User: How does a binder cover oily side chains on a mostly helical surface while accommodating the lysines and polar groups among them? That is the problem at this site on a cyclic nucleotide-binding domain-containing protein from Chryseobacterium.

The target sequence is: MVIHQKILESAGAISKNYLASENIFTEGESAQYYFQIVSGSVKMNNYDESGKEYIQNRLEAGECLGESFLFIDHQYPMNAVAINSCEVLSLKKSLFISLLQQNPKMCFEINKNLSKKLHFK

The starting 80-residue minibinder is: SLEDELIALQKQMLTLTLESKEEGTSREEFRRRFNALFDEYIRKLREYLGEGEEAEGQIEFMKMMRQFLFNFHDEEDDNN

The predicted pose of the binder on its target:
Amino acid sequence: MVIHQKILESAGAISKNYLASENIFTEGESAQYYFQIVSGSVKMNNYDESGKEYIQNRLEAGECLGESFLFIDHQYPMNAVAINSCEVLSLKKSLFISLLQQNPKMCFEINKNLSKKLHFK
Amino acid sequence: SLEDELIALQKQMLTLTLESKEEGTSREEFRRRFNALFDEYIRKLREYLGEGEEAEGQIEFMKMMRQFLFNFHDEEDDNN
Repeated sequence: MVIHQKILESAGAISKNYLASENIFTEGESAQYYFQIVSGSVKMNNYDESGKEYIQNRLEAGECLGESFLFIDHQYPMNAVAINSCEVLSLKKSLFISLLQQNPKMCFEINKNLSKKLHFK
Repeated sequence: SLEDELIALQKQMLTLTLESKEEGTSREEFRRRFNALFDEYIRKLREYLGEGEEAEGQIEFMKMMRQFLFNFHDEEDDNN
């Protein structure tokens, strides 16, 4: 678990439930929230011109998603889609940055998670 | 593995920060030692990720973390 749920909730995070195939975020949306999976599994995907799915990553409970795009004011270049019933915490970017500023050691937990997600390009 | 190497550098940066604050290492000495580790971390990260939005995002996060840790070390109350 990257950040304990209680800590995220105390910082203002909100929980939402997603059904299988629902998007947590969609390609082209502005990255404005930190997301962390409480339960369930999420895939990160795109579709090519023929509609073929290309899965970039699969994430499980305790992992965060899309966070690297928060810091460059970028649109998401892919979808995040619930594979099964999911509960996901979301925290507004400004509150997430404030949380990290107040607790700098948490930055290392985020970095550790990012390092685990590295795919050779 | 790259993951192991990046995690080791992160741990070194954290340990350096905590020990330097506790021991009262000067602002200049701490920043010099931290930046040596930080530059190595960024070099390894760029070597694997190349030049893309994902790489830029992770690098910008690392820069933000550095700023927060420098502020943590430089707090008025950071004597032993």

Expert: Burying nonpolar surface generally helps, while polar groups taken out of water need new partners. Each round tests changes to the binder against the parent sequence, meaning the best design so far. All structures and outcomes here are computed, and none is measured.

User: Characterise the predicted effect of E3D with M65W on binding.

Expert: Unfavourable: predicted binding suffers. In the binder's first helix, the shorter Asp3 leaves target Ser115 and Lys116 for His119. In its third helix, Trp65 keeps methionine's contacts with target Cys107 and Phe108 and hydrogen-bonds to the Pro104 backbone. However, binder Met13 and Leu69 lose target Phe108, so the bulky indole may displace its neighbours.

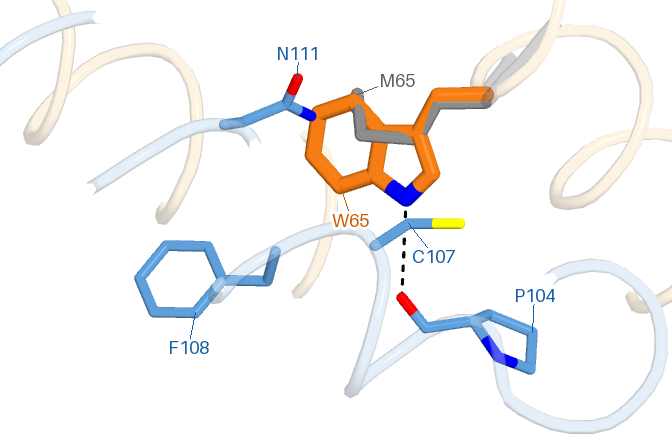
M65W is shown near target Pro104, Cys107 and Phe108, with the old side chain gray, the new one orange and target residues blue. Each close-up shows one of several predicted models, with close polar atoms joined by dashes; the discussion ignores those that don't recur across predictions.

User: I wonder whether E60R with F68V makes a weaker binder in the prediction.

Expert: Yes, a weaker predicted binder. Despite its reversed charge, binder residue 60 still lies against target Phe71 and Ile72. Also in the third helix, Val68 keeps target Gln101 but trades Leu100 for Pro104 and Cys107, while binder Met64 loses target Ile97. Valine may be too short to replace the ring.

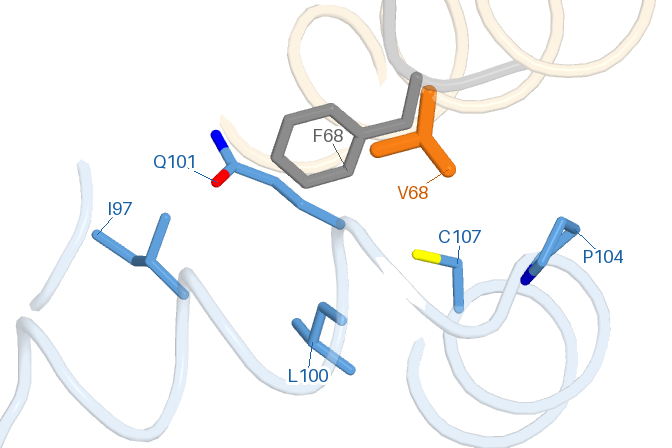
F68V is shown with target Leu100, Gln101, Pro104 and Cys107.

User: Is the variant with L6Y and Y48E expected to bind more tightly than the parent sequence?

Expert: No; predicted binding is far weaker. Originally, binder Leu6 grazes target Ser115 and Leu118, and Tyr48, in the binder's second helix, grazes target Phe120 and Lys121. The variant cannot be placed reliably, so contacts cannot say whether the added bulk or the new charge is responsible.

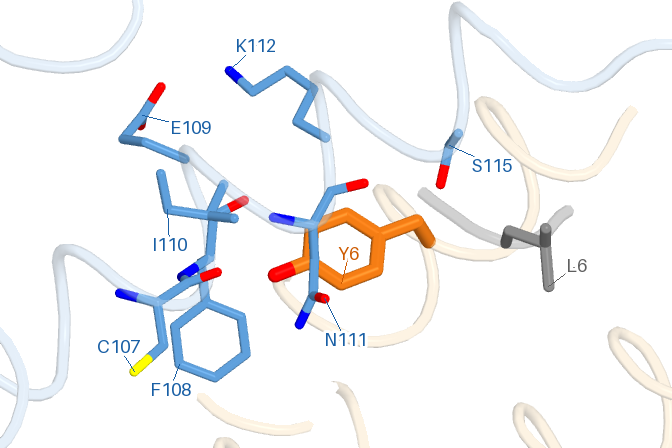
L6Y is overlaid on the parent's pose near target Asn111, Lys112 and Ser115.

User: Do Q10S, L14F and T25V give better predicted affinity?

Expert: No, about equal predicted affinity, so the parent sequence stays. Binder Gln10 touches target Phe108 and Asn111 and bonds to the Lys112 backbone; serine keeps Phe108 and hydrogen-bonds to Asn111. Binder Phe14 reaches beyond target Phe108 to Pro104 and Lys105, while the binder's loop residue 25 makes no lasting contact. Losses elsewhere, including binder Met13 against target Phe108, may offset the gains.

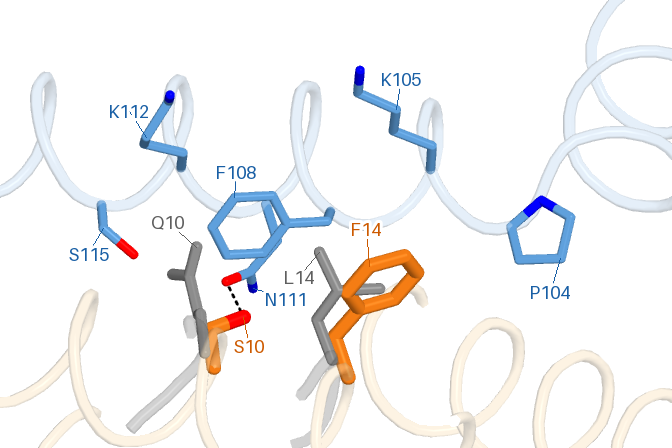
Q10S and L14F are shown with target Pro104, Lys105, Phe108 and Asn111.

User: With L18K and F68Y, would the modelled binder hold on more firmly?

Expert: No, less firmly in the model. Binder Lys18 loses leucine's faint contact with target Lys105, possibly through charge repulsion. Binder Tyr68 still meets target Leu100 and Gln101, but brings a hydroxyl to a largely oily patch, and binder Met64 again loses target Ile97. Either change could be responsible.

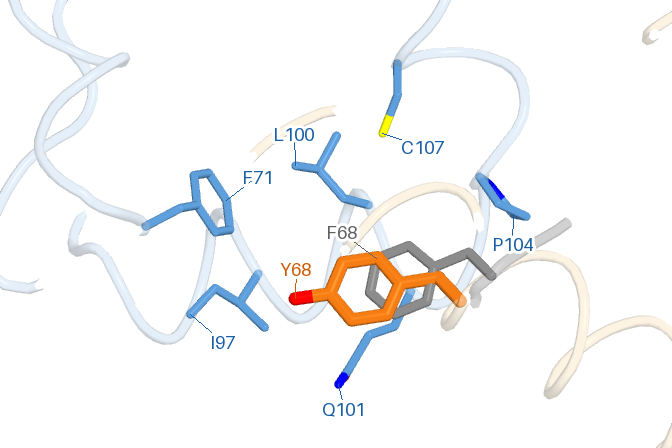
F68Y is shown with target Ile97, Leu100 and Gln101.

User: Do E3P, I7D and Q58R weaken predicted binding?

Expert: No, they are predicted to strengthen it, and all three enter the parent sequence. Proline, often tolerated at a helix start, moves binder position 3 from target Ser115 and Lys116 to Leu118 and His119. Binder Asp7 replaces isoleucine's contact with target Lys112 by a hydrogen bond to Ser115. In the third helix, binder Arg58 keeps target Leu114 and adds Leu118, plausibly using its long hydrocarbon stem. The credit cannot be divided.

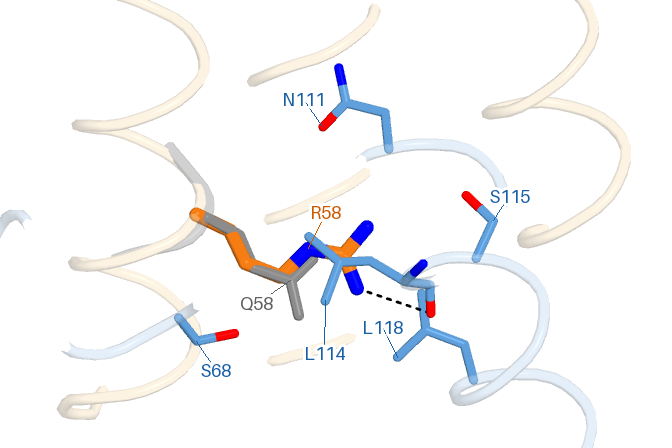
Q58R is shown with target Leu114 and Leu118.

User: What is the computed effect of R58E with Q67A?

Expert: Unfavourable: computed binding suffers. Binder Glu58 retains target Leu114 but loses Leu118, and binder Asp7 loses its bond to target Ser115. Binder position 67 has no lasting contact either way, which suggests, without proving, that the shorter, acidic residue 58 is the problem.

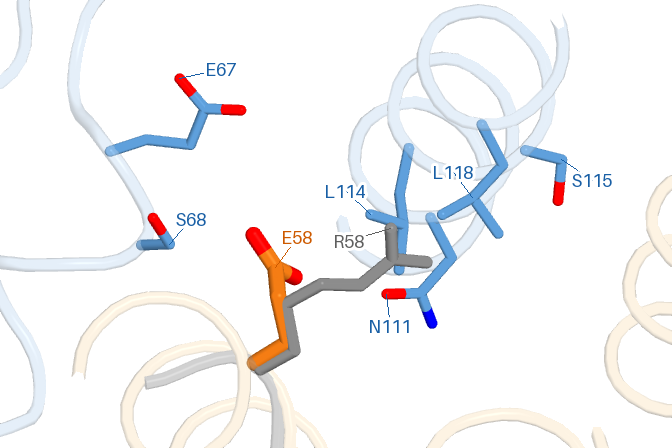
R58E is shown with target Leu114, Ser115 and Leu118.

User: Might Q10I with L14M make this a weaker predicted binder?

Expert: Not weaker; it is predicted to be stronger, and both are carried forward. Binder Ile10 keeps target Asn111 but gives up Phe108, which Met14 touches just as leucine does. Binder Phe72 gains target Lys105, although the bond from binder Asp7 to target Ser115 disappears. Flexible methionine may fit the target's ring better, but the contacts do not clearly explain the gain.

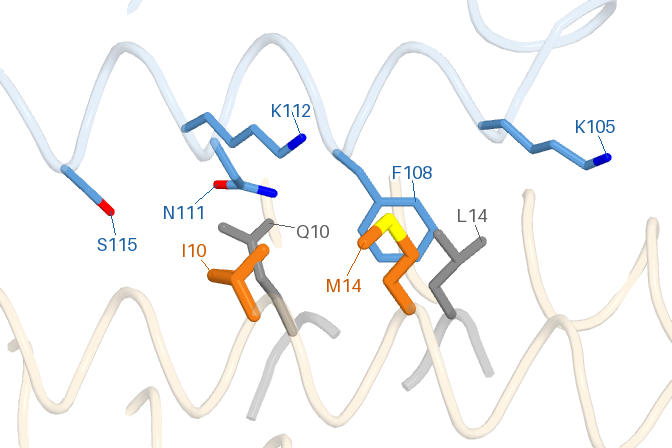
Q10I and L14M are shown with target Phe108 and Asn111.

User: Does the variant with D7M and M64F bind more tightly in the model?

Expert: No; modelled binding is far weaker. Binder Met7 rests against target Ser115 and Lys116, where aspartate only skims Ser115. Binder Phe64 adds target Leu100 to methionine's Phe71 and Ile97, but nearby binder Phe61 loses target Cys107. A rigid ring may disturb the third helix's fit even while touching more residues.

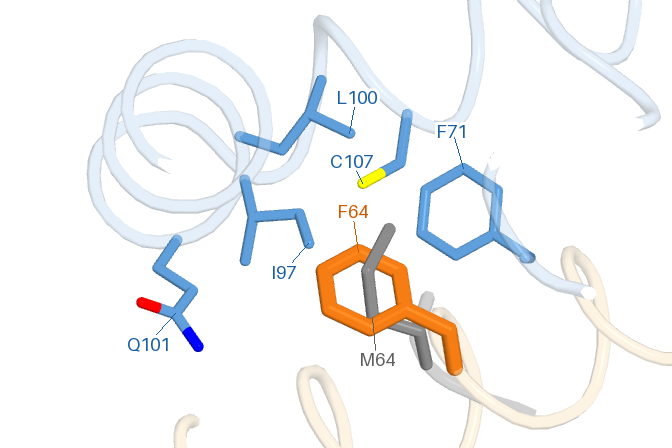
M64F is shown with target Phe71, Ile97 and Leu100.

User: Do G57H and R58E give better expected affinity than the parent sequence has?

Expert: No, far poorer expected affinity. In the parent, binder Gly57 lies just within reach of target Ser68, Phe71 and Ile72, while binder Arg58 touches target Leu114 and Leu118 and bonds to the Leu114 backbone. The variant has no dependable bound arrangement, so crowding by histidine, on top of losing arginine, is only an inference.

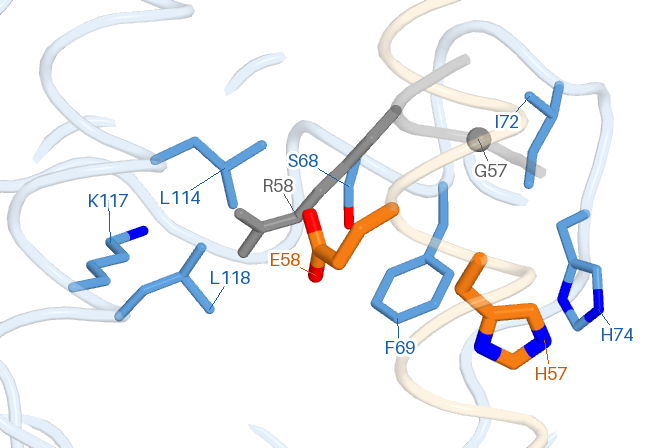
G57H and R58E are shown with target Ser68, Ile72, Leu114 and Leu118.

User: Would E54Y with F61S give a firmer predicted hold?

Expert: No, a much looser predicted hold. Binder Tyr54 forfeits glutamate's salt bridge to target Lys121. Binder Phe61 nestles among target Phe71, Cys107, Ile110 and Asn111; serine keeps Phe71 and hydrogen-bonds to Asn111 but loses the others. New polar bonds probably cannot repay the loss of both a charge pair and a buried ring.

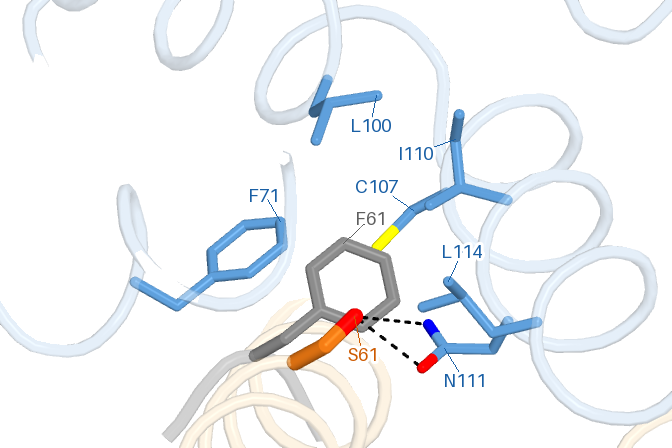
F61S is shown with target Phe71, Cys107, Ile110 and Asn111.

User: Do E60K and L69Y weaken computed binding?

Expert: Yes, computed binding falls sharply. Binder Lys60 keeps target Phe71 and adds Ile72. Binder Tyr69 stays on target Pro104 and bonds to its backbone, but loses leucine's contact with Phe108. That lost nonpolar contact may matter, as may reversing the charge at binder position 60 against a lysine-rich site.

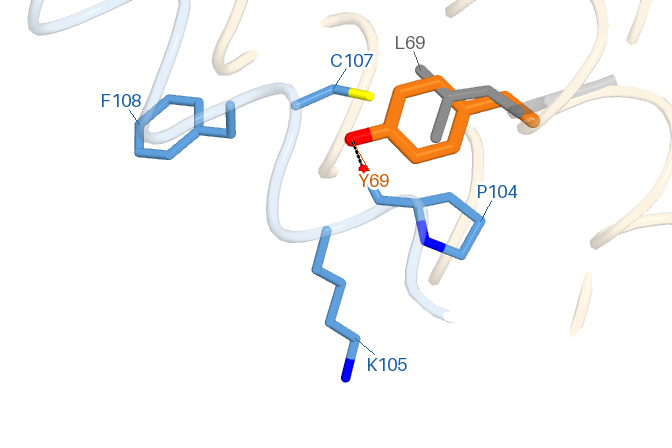
L69Y is shown with target Pro104 and Phe108.

User: Characterise what D4I, T17I and F61W do to predicted binding.

Expert: Very unfavourable: predicted binding suffers greatly. Binder Ile4 loses aspartate's hydrogen bond to target His119, while binder Ile17 newly reaches target Phe108. Binder Trp61 keeps phenylalanine's neighbours, adds target Leu100 and hydrogen-bonds to Asn111, yet the salt bridge from binder Glu54 to target Lys121 breaks. The larger ring may shift the helix, though its effect is not isolated.

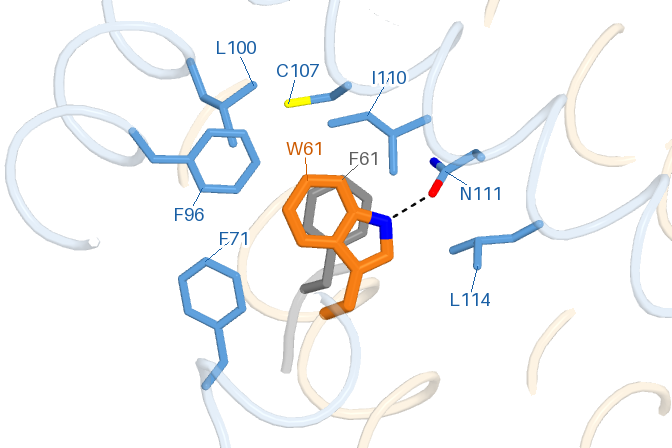
F61W is shown with target Phe71, Leu100, Cys107, Ile110 and Asn111.

User: I wonder whether M14V with E54T makes a weaker binder in the model.

Expert: Yes, a far weaker modelled binder. Binder Val14 still touches target Phe108, although branched valine suits a helix less than methionine does. Short, neutral Thr54 only brushes target Ser68 and Phe69 and loses the salt bridge to Lys121. As with E54Y, this suggests that the charge pair matters.

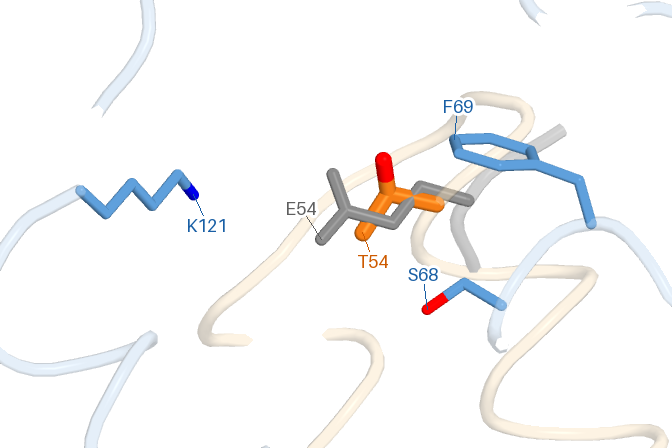
E54T is shown with target Ser68, Phe69 and Lys121.

User: Is the variant with P3N and L69I predicted to bind more tightly?

Expert: No; predicted binding is weaker. Binder Asn3 merely skims target Leu118 and His119, where proline sits closely, and binder Asp4 loses its bond to that histidine. Binder Ile69 preserves the contacts with target Pro104 and Phe108, so loosening at the start of the first helix seems the likelier cause.

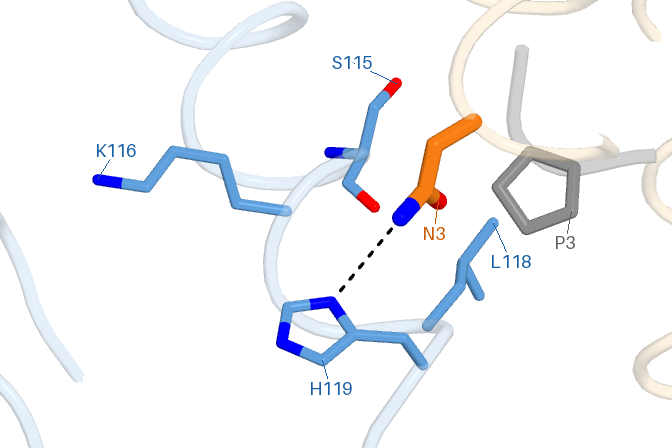
P3N is shown with target Leu118 and His119.

User: Do D4E and I10F give better computed affinity?

Expert: No, far poorer computed affinity. Binder Glu4 keeps the charge but loses the hydrogen bond to target His119, suggesting that length matters. Binder Phe10 adds target Phe108 alongside Asn111, yet binder Leu18 and Phe72 both lose target Lys105. The ring may wedge the surfaces apart.

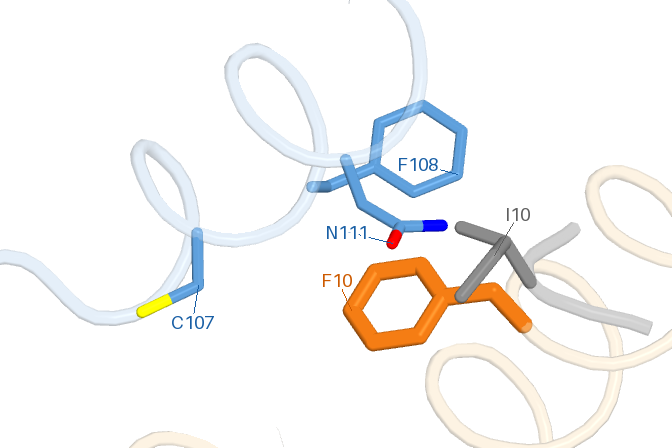
I10F is shown with target Cys107, Phe108 and Asn111.

User: With I10S and Y48F, would the binder be expected to hold on more firmly?

Expert: Yes, more firmly by prediction, and both join the parent sequence. Binder Ser10 turns a simple contact with target Asn111 into a hydrogen bond. Binder Phe48 loses tyrosine's bond to the backbone of target Leu118 but stays against that residue. Binder Met13 regains target Phe108, and the backbone of binder Asp7 bonds to target Ser115. Smaller side chains may let the helices settle, though serine's earlier appearance, with different partners, brings no net gain.

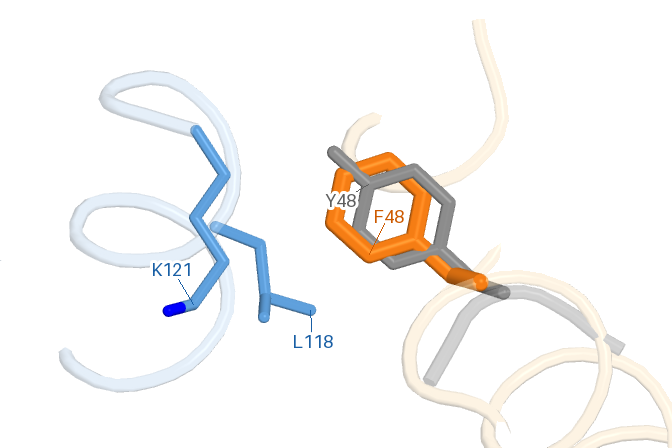
Y48F is shown with target Leu118 and Lys121.

User: Do D7E and M64F weaken modelled binding?

Expert: Yes, modelled binding drops greatly. Binder Glu7 only grazes target Ser115 and His119, losing the bond to Ser115. Binder Phe64 spreads beyond target Phe71 and Ile97 to Leu100 and Gln101, while binder Phe68 loses target Ile97. Crowding is again plausible, but both rounds with M64F also change binder position 7.

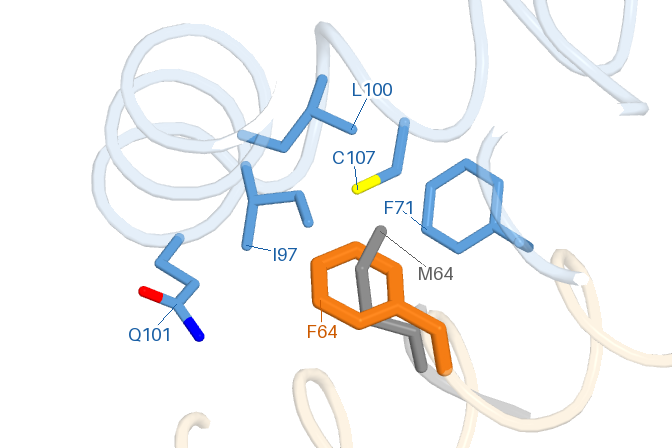
M64F is shown with target Phe71, Ile97, Leu100 and Gln101.

User: What is the predicted effect of M14G, Y41E and E53D?

Expert: Unfavourable: predicted binding suffers. Binder Gly14 nearly loses target Phe108. In the second helix, binder Glu41 hydrogen-bonds to target Asn111, which tyrosine hardly reaches. Binder Asp53 keeps target Phe69 and the bond to His74, and adds Ile72. Meanwhile, binder Asp7 and Met13 lose target Ser115 and Phe108 respectively. Glycine may both uncover the target's ring and loosen the first helix.

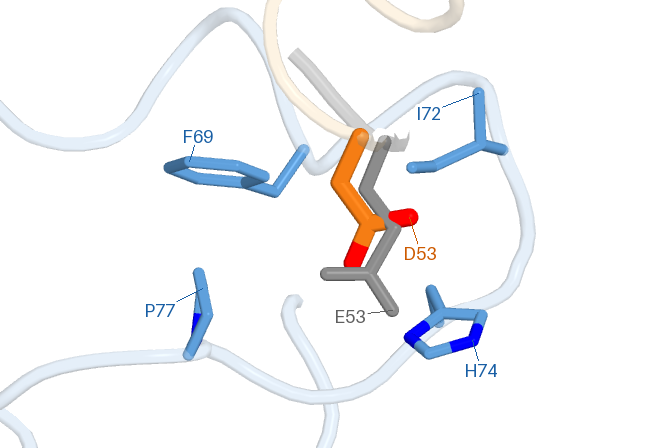
E53D is shown with target Phe69, Ile72 and His74.

User: Which design is best overall, and what does this target want from a binder?

Expert: The best design carries E3P, I7D, Q10S, L14M, Y48F and Q58R relative to the start. It is predicted to bind far better, with a confidently modelled interface.

Its sequence is: SLPDELDALSKQMMTLTLESKEEGTSREEFRRRFNALFDEYIRKLREFLGEGEEAEGRIEFMKMMRQFLFNFHDEEDDNN

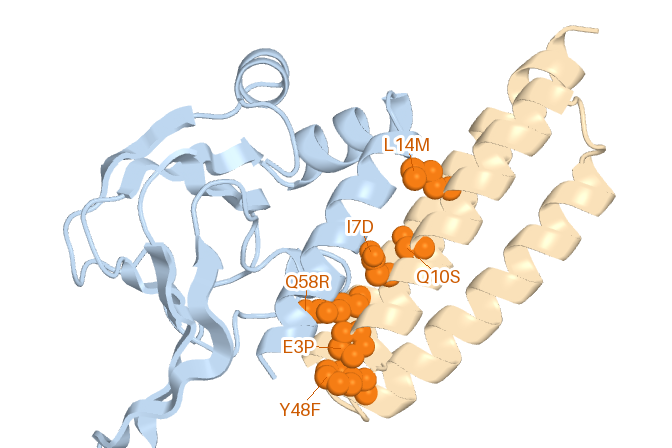
The whole final complex shows the target in pale blue and the binder in pale orange, with side chains that differ from the start as orange spheres.

The predictions favour a closely fitted nonpolar face on the binder's third helix. Binder Phe61 meets target Phe71, Cys107 and Ile110, while binder Met64, Met65, Phe68, Leu69 and Phe72 cover the target patch spanning Ile97, Leu100, Pro104 and Phe108. Beside that face, they favour long charged residues: binder Glu53 bonding to target His74, binder Glu54 pairing with target Lys121, and binder Arg58 lying along target Leu114 and bonding to Ser68.

On the other helices, they favour binder Pro3, Phe48 and Leu49 around target Leu118, and binder Met13 and Met14 against target Phe108. Short polar residues fill the stretch between, with binder Asp4, Asp7 and Ser10 meeting target His119, Ser115 and Asn111 respectively.

Because the changes come in groups, advice on single positions is inference. In the binder, the predictions disfavour larger rings at 61, 64, 65 and 69, phenylalanine at 10, shrinking 14, 61 or 68, an acid at 58, a base at 60, and losing the acid at 54. They also warn against adding contacts at the expense of a neighbour's existing fit.